Side-chain replacements in a nanobody against a PAS/PAC sensor protein

The target is a PAS/PAC sensor protein from Actinomycetota, or possibly one domain of it: MVDASSEAIVVTDKAGDIVLWNDGAARMFGFTAADALGQSLDLIIPEKQRDRHWKGYHQTMATGVTKYGDSMLAVPATHKDGHRLSIEFSVALLRDDTGEIVGISAIMREVSERRAAERALHARIAELQNELNEVRAGLS

The starting binder is a nanobody, numbered sequentially along its chain: QLQLVESGGGLVQAGGSMRLSCAASGTSVIDTMGWHRQAPGKQRELVAKIHDEFTAYDDSVKGRFTISRDNTKNTVYLQMNSLKVEDTAVYYCAARTKEDKDFKYWGQGTQVTVSS

Backbone model:
Amino acid sequence: MVDASSEAIVVTDKAGDIVLWNDGAARMFGFTAADALGQSLDLIIPEKQRDRHWKGYHQTMATGVTKYGDSMLAVPATHKDGHRLSIEFSVALLRDDTGEIVGISAIMREVSERRAAERALHARIAELQNELNEVRAGLS
Amino acid sequence: QLQLVESGGGLVQAGGSMRLSCAASGTSVIDTMGWHRQAPGKQRELVAKIHDEFTAYDDSVKGRFTISRDNTKNTVYLQMNSLKVEDTAVYYCAARTKEDKDFKYWGQGTQVTVSS
């Protein structure tokens, strides 16, 4: 069912171990579901990012509040062959019948270096346009 | 520490079924268990693994093999259906603890031979 999705879908349990890894995740990251099952998300998180990731993960498990639920962020990830990816994601908290949080579901989309560069360029253009408008207003 | 003992291998005709068992004993807490196989002259390959109630399979065995676990006996099983000659291999049970990145504990292996 989720294995037919074009987007990567990854589910982790309360400890942060991978319990679901769809075909999209396999295509995106190069690890098969068999490779990923039971592994930590360190599998795809660059070492520099791991401390921040796990601090946020454990805080979310303890409080039931996530800062990524409604926001998609371009964050770095690592492919099986070692190359860097940029991904955007959204998360949903998973709860058991008693309401206790038992894990996180993440839907991920790769943002290519080209698309990341396009977004950076568009942001720079908007910034320059605002600066120009400020200069024009000061001349009037 | 863990000791893993496989059983259930043997000779079976193509199209048949076989069930492998792996009993784990020892003091270490098992995180993940799995089955690997090694055909003559080939590298050992992962066949299936199980983590809690979640399972994953190599594409070559999906739909034919089922891994399962009996928590009360600390035993993992591999049900193999619709066997093919290319499934012939030594099958190894493997386990790891949460502290291990890779499978650290291995059984001695059990031969599965599929005849045409």

All structures and binding changes here come from computer predictions, not from laboratory measurements.

Round 1. The first replacement is K101->T in the binder's CDR3, where the lysine makes a backbone hydrogen bond to target Q39. The K101->T variant is predicted to bind more weakly than the starting design. It cannot be placed reliably on the target, so there are no new contacts to explain the loss. The starting sequence remains the working design.

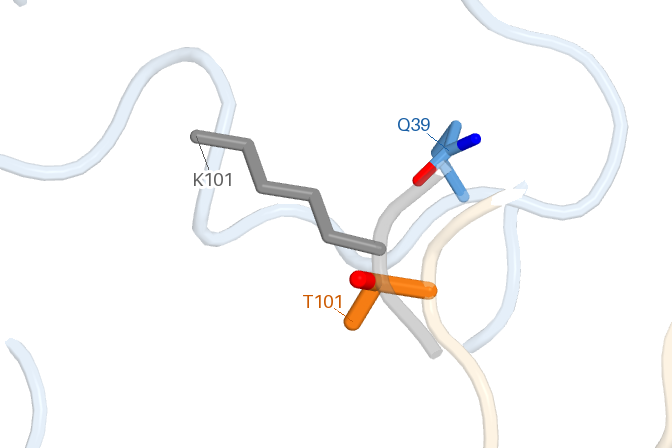
K101->T is shown beside target Q39, with the old side chain in gray, the new one in orange and the target in blue. The close-ups each come from a single predicted structure, whose polar contacts are dashed; the text follows the consensus of the predictions, so the two can differ.

Round 2. H51->Y alters a CDR2 histidine that rests against target L37 and G38. With this replacement, the binder is predicted to grip the target better. The tyrosine keeps those contacts, extends over target D17 and V19, and hydrogen bonds to D13 and D17. Binder D52 also no longer sits close to the like charge of target D13. The larger ring probably covers this patch more fully, and Y51 enters the working design.

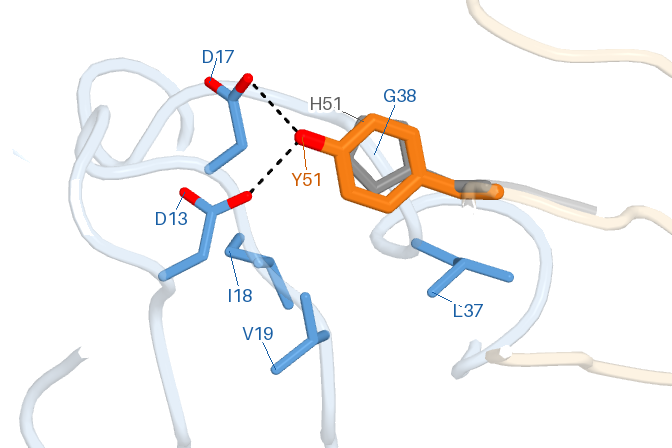
H51->Y is shown with target D13, D17, V19, L37 and G38.

Round 3. Y51->F/D52->K/E53->R changes a run of CDR2 residues. Y51 has the contacts just described, while D52 and E53 have no steady partner on the target. With these replacements applied, predicted binding is enhanced. F51 gives up the tyrosine's hydrogen bonds but retains its packing, K52 forms a salt bridge with target D13, and R53 finds no lasting contact. A positive charge plausibly suits this acidic region, although the round cannot apportion the credit. All three replacements are carried forward.

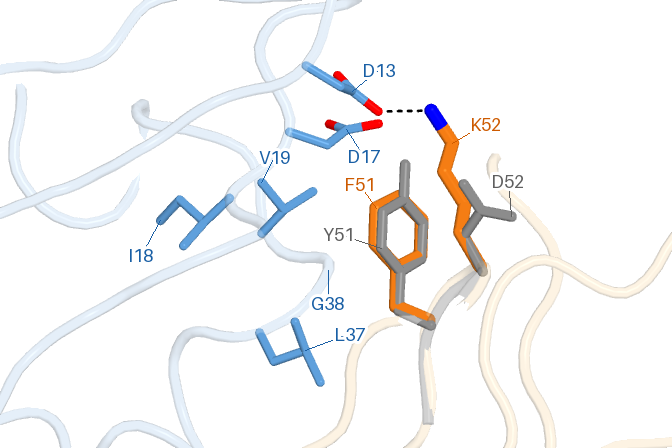
Y51->F and D52->K are shown with target D13, D17, V19, L37 and G38.

Round 4. F51->H returns histidine to the site where phenylalanine lies against target D17, V19, L37 and G38. If it is engineered into the working design, the target is expected to find the binder a looser partner. Histidine hydrogen bonds to D17 but loses touch with V19. Nonpolar coverage appears to be worth more here than the added polar bond, and F51 stays.

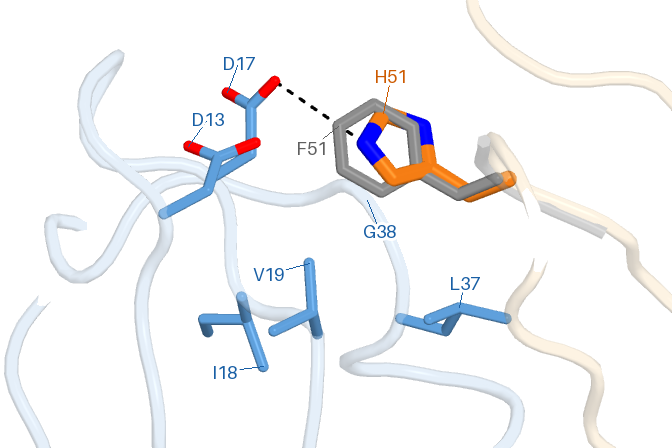
F51->H is shown with target D13, D17, V19, L37 and G38.

Round 5. D31->H replaces a CDR1 aspartate that sits near another negative charge, target D17. The D31->H variant is predicted to bind more strongly than the working design. The histidine hydrogen bonds to D17 and leans on target G38. The likely benefit is twofold, since a repulsion disappears and a favorable contact takes its place. H31 joins the working design.

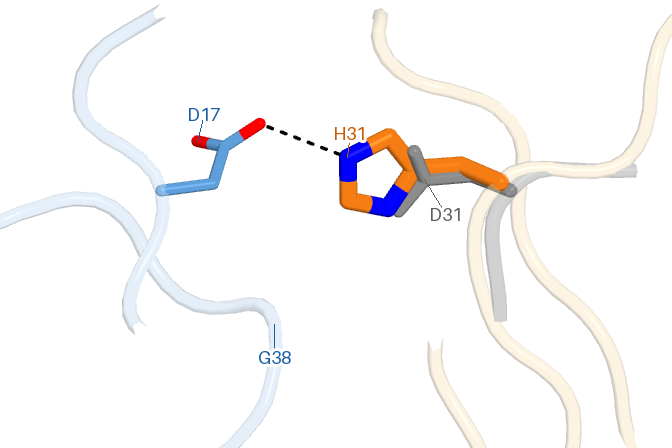
D31->H is shown with target D17 and G38.

Round 6. V29->P/R53->E/F103->H changes one residue in each CDR, none of them in steady contact with the target. With this set, the modelled binder grips the target about the same. The new residues make no lasting contact either, but others shift. Binder H31 trades its D17 bond and G38 packing for a hydrogen bond to the target's G38 backbone, binder R96 loses its bond to that backbone, and binder K101 gains a salt bridge with target D17. These changes may roughly cancel, and the set is not adopted.

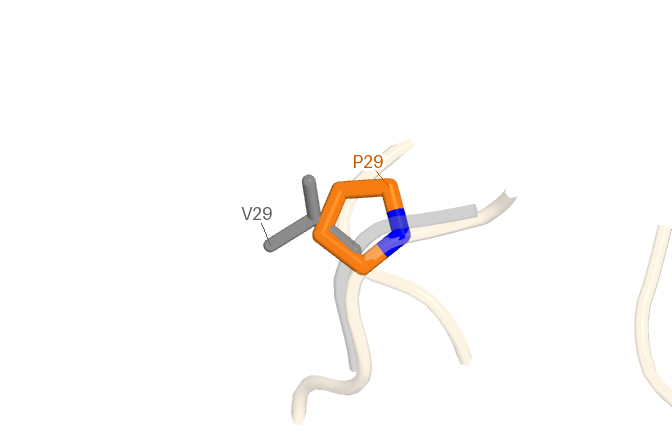
V29->P is shown, with no target residue near enough to draw.

Round 7. F54->G removes a CDR2 ring that lies against target V19. With F54->G applied, computed binding is greatly reduced. Glycine makes no steady contact, and the packing of binder H31 on target G38, K49 on L37 and F51 on D17 is lost too, although binder R53 now touches target D13. The ring may support the surrounding interface as well as supplying its own contact, and glycine's flexibility could add to the cost. F54 stays.

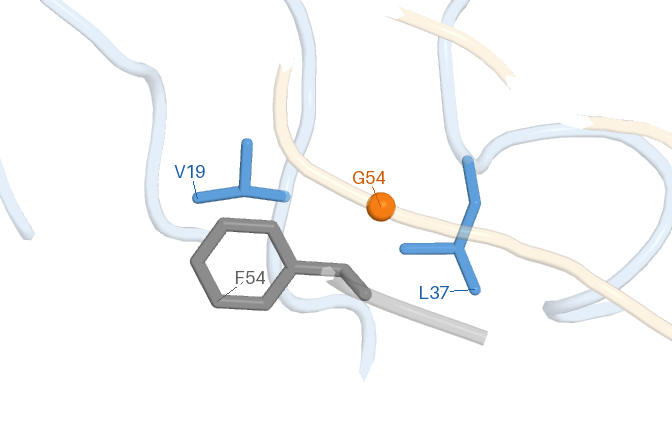
F54->G is shown with target V19 and L37.

Round 8. Next comes H31->N/A56->M/K98->R. In the working design, H31 contacts target D17 and G38, A56 nestles against A33, A34 and L37, and K98 in CDR3 only grazes A15. With these replacements engineered in, the target is expected to find the binder a looser partner. N31 keeps the D17 hydrogen bond but not the G38 contact, M56 touches the same residues as alanine, and binder framework residue L46 loses target A34. R98 gains packing and a salt bridge with D17, plus a hydrogen bond to the A15 backbone. The lost packing may outweigh those gains, but no single replacement can be blamed. None is kept.

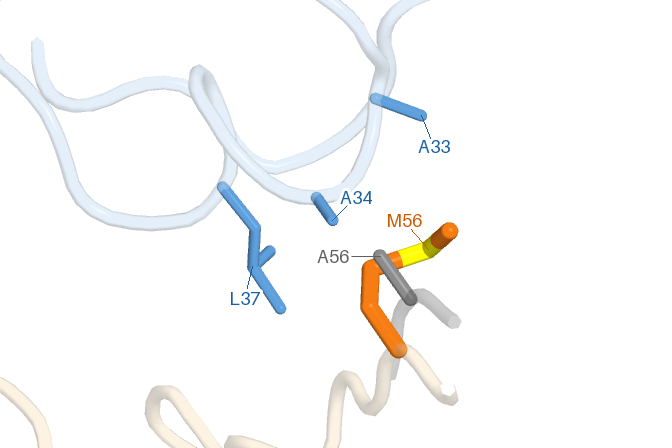
A56->M is shown with target A33, A34 and L37.

Round 9. K49->R changes a CDR2 lysine that hydrogen bonds to the backbone of target A34, D35 and L37, where a helix gives way to a loop, and also rests on L37. The K49->R variant is predicted to bind more weakly than the working design. Arginine preserves these contacts and adds packing on D35. Elsewhere, binder F54 reaches L37 and binder R96 bonds to target Q39, while K101 loses its backbone bond to Q39. The contacts do not clearly explain the result, though lysine's compact charged tip may fit the backbone oxygens better than arginine's broad, flat group. K49 is retained.

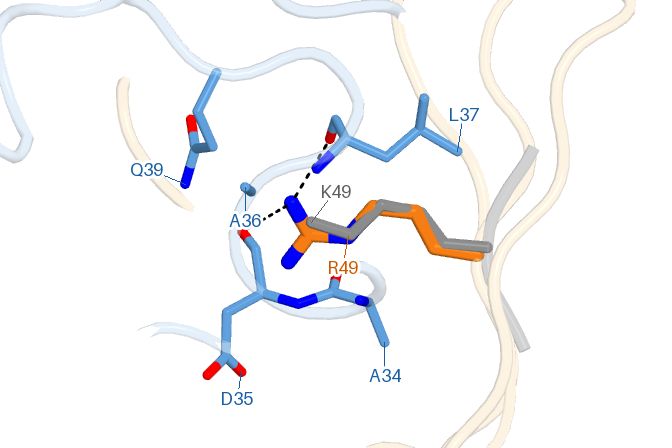
K49->R is shown with target A34, D35, A36, L37 and Q39.

Round 10. R53->E, this time alone, reverses the charge of a CDR2 residue with no steady target partner. With R53->E, the binder is predicted to grip about as well as before. Glutamate likewise stays clear of the target, which probably explains the indifference to charge. This suggests that the gain in round 3 comes from position 51, position 52 or both. The working design keeps R53.

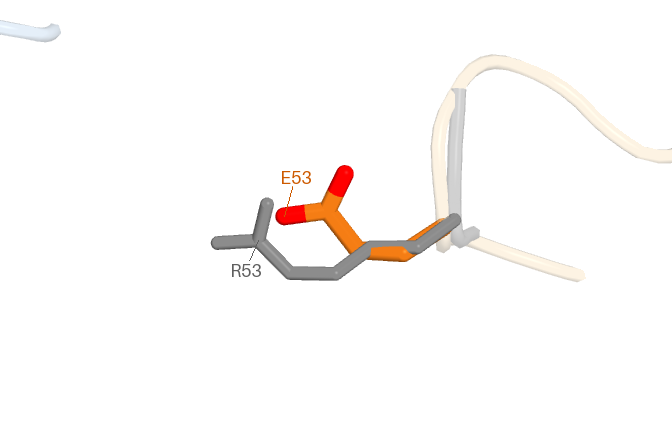
R53->E is shown, with no target residue within drawing range.

Round 11. F54->P/A56->S/Y57->N alters the later part of CDR2. F54 touches target V19, A56 sits against A33, A34 and L37, and Y57 just brushes A34. With these replacements applied, predicted binding falls sharply. No dependable arrangement of the complex emerges, so the new contacts are unknown. Loss of nonpolar packing and proline's constraint on the backbone are both plausible causes, but this round cannot separate them. The working design is unchanged.

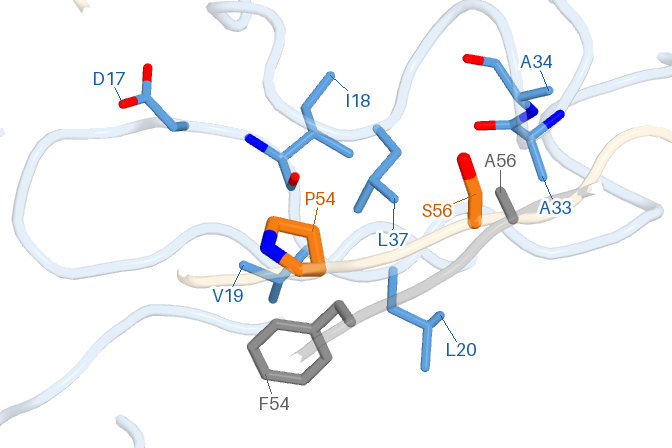
A56->S and F54->P are laid onto the working design's pose, near target residues including V19, A33, A34 and L37.

Round 12. A56->E puts glutamate where the binder's alanine meets target A33, A34 and L37. If it is built into the binder, the target is expected to find it a looser partner. Glutamate still touches the same residues, so lost contacts are not the explanation. Its carbon stem can probably supply the packing, at the price of bringing a charge to a nonpolar patch. A56 stays.

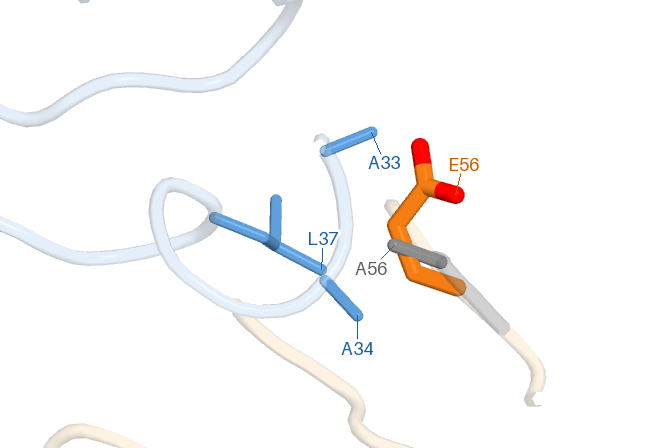
A56->E is shown with target A33, A34 and L37.

Round 13. A56->S, now on its own, adds a hydroxyl to the methyl group that faces target A33, A34 and L37. The A56->S variant is predicted to bind far more weakly than the working design. Serine touches A34 and hydrogen bonds to its backbone, but loses A33 and L37. That lost packing may be why the penalty is larger than for glutamate, despite the smaller change in size. Alanine is again retained.

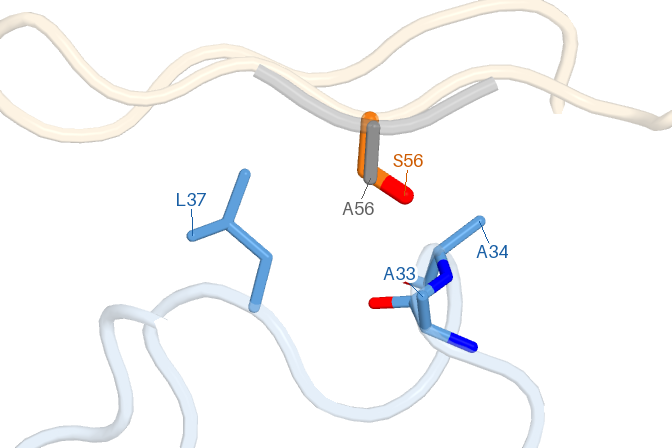
A56->S is shown with target A33, A34 and L37.

Round 14. F54->I exchanges the binder ring that rests on target V19 for a branched aliphatic side chain. With F54->I, the modelled binder grips the target much worse. Isoleucine touches both V19 and L37, while binder A56 loses target A33. These modest changes hardly account for so large a drop. Together with the glycine result, they suggest that the site needs the size and flat shape of the ring as well as its hydrophobicity. F54 remains.

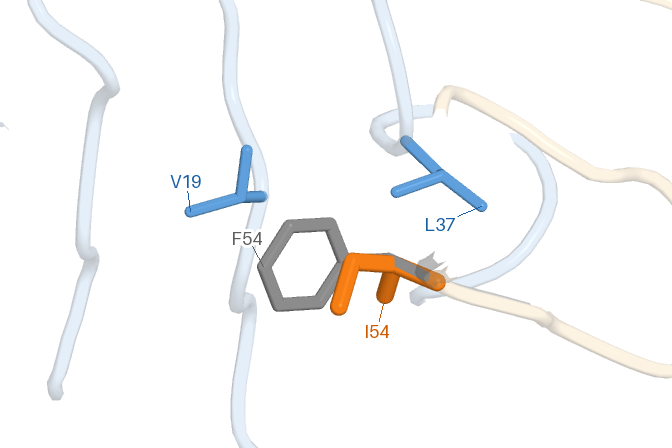
F54->I is shown with target V19 and L37.

Round 15. Y57->F removes the hydroxyl from a CDR2 tyrosine that makes only glancing contact with target A34. With Y57->F applied, predicted binding is maintained. Phenylalanine touches A34 just as lightly, so the hydroxyl seems to contribute little to the interface. The working design keeps Y57.

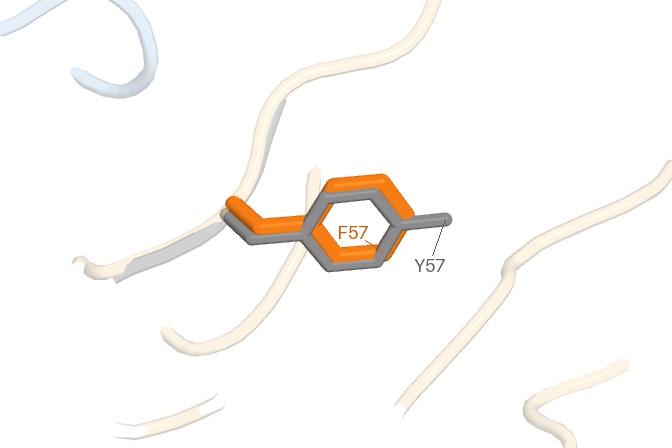
Y57->F is shown, with no target residue close enough to include.

Round 16. F51->M substitutes a flexible nonpolar chain for the binder ring that spans target D17, V19, L37 and G38. If it is engineered in, the target is expected to find the binder a far looser partner. Methionine holds on to G38 alone. As the histidine and tyrosine variants also suggest, a broad six-membered ring is probably the best way to cover this patch. F51 stays.

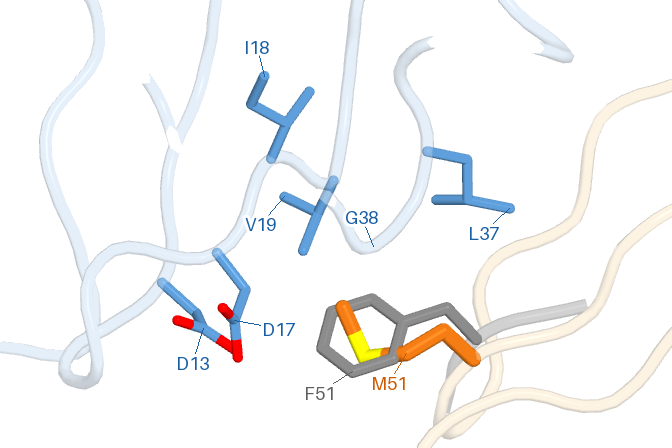
F51->M is shown with target D13, D17, V19, L37 and G38.

The best design overall is the working design reached in round 5, which differs from the start by D31->H/H51->F/D52->K/E53->R. It is predicted to bind far better than the starting nanobody, and its interface is modelled with confidence.

Its sequence is: QLQLVESGGGLVQAGGSMRLSCAASGTSVIHTMGWHRQAPGKQRELVAKIFKRFTAYDDSVKGRFTISRDNTKNTVYLQMNSLKVEDTAVYYCAARTKEDKDFKYWGQGTQVTVSS

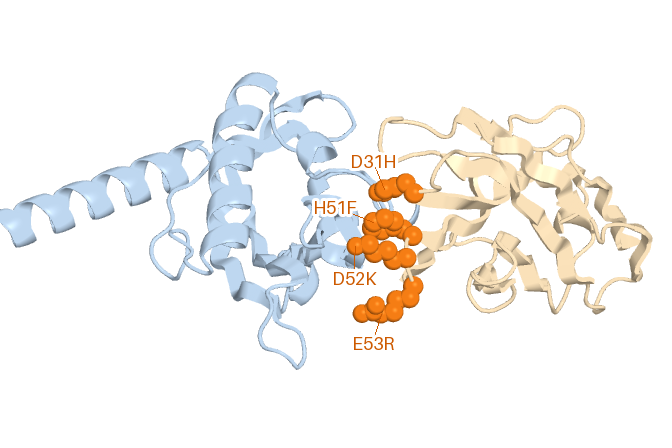
The whole final complex is shown with the target in pale blue, the binder in pale orange and the side chains that differ from the start as orange spheres.

The predictions favor a binder whose CDR2 fits closely over the target's nonpolar surface at V19, A33, A34, L37 and G38. That calls for a six-membered aromatic ring at binder position 51, phenylalanine at 54 and alanine at 56, with lysine at 49 bonding to the target backbone at the end of the helix. Around this core, binder L46 rests on target A34, R96 bonds to the G38 backbone and K101 to Q39. Of these supporting positions only 101 is tested, and there lysine is preferred to threonine.

Near target D13 and D17, the predictions favor hydrogen-bonding or positive side chains over acidic ones. Histidine at binder position 31 helps on its own, while the support for lysine at 52 comes from a combined change. Binder positions 53 and 57 tolerate the single replacements tried. The changes to avoid are giving up the ring at 51 or 54, placing a polar or charged group at 56, and swapping lysine for arginine at 49. On this target, a new hydrogen bond is not expected to make up for lost nonpolar packing.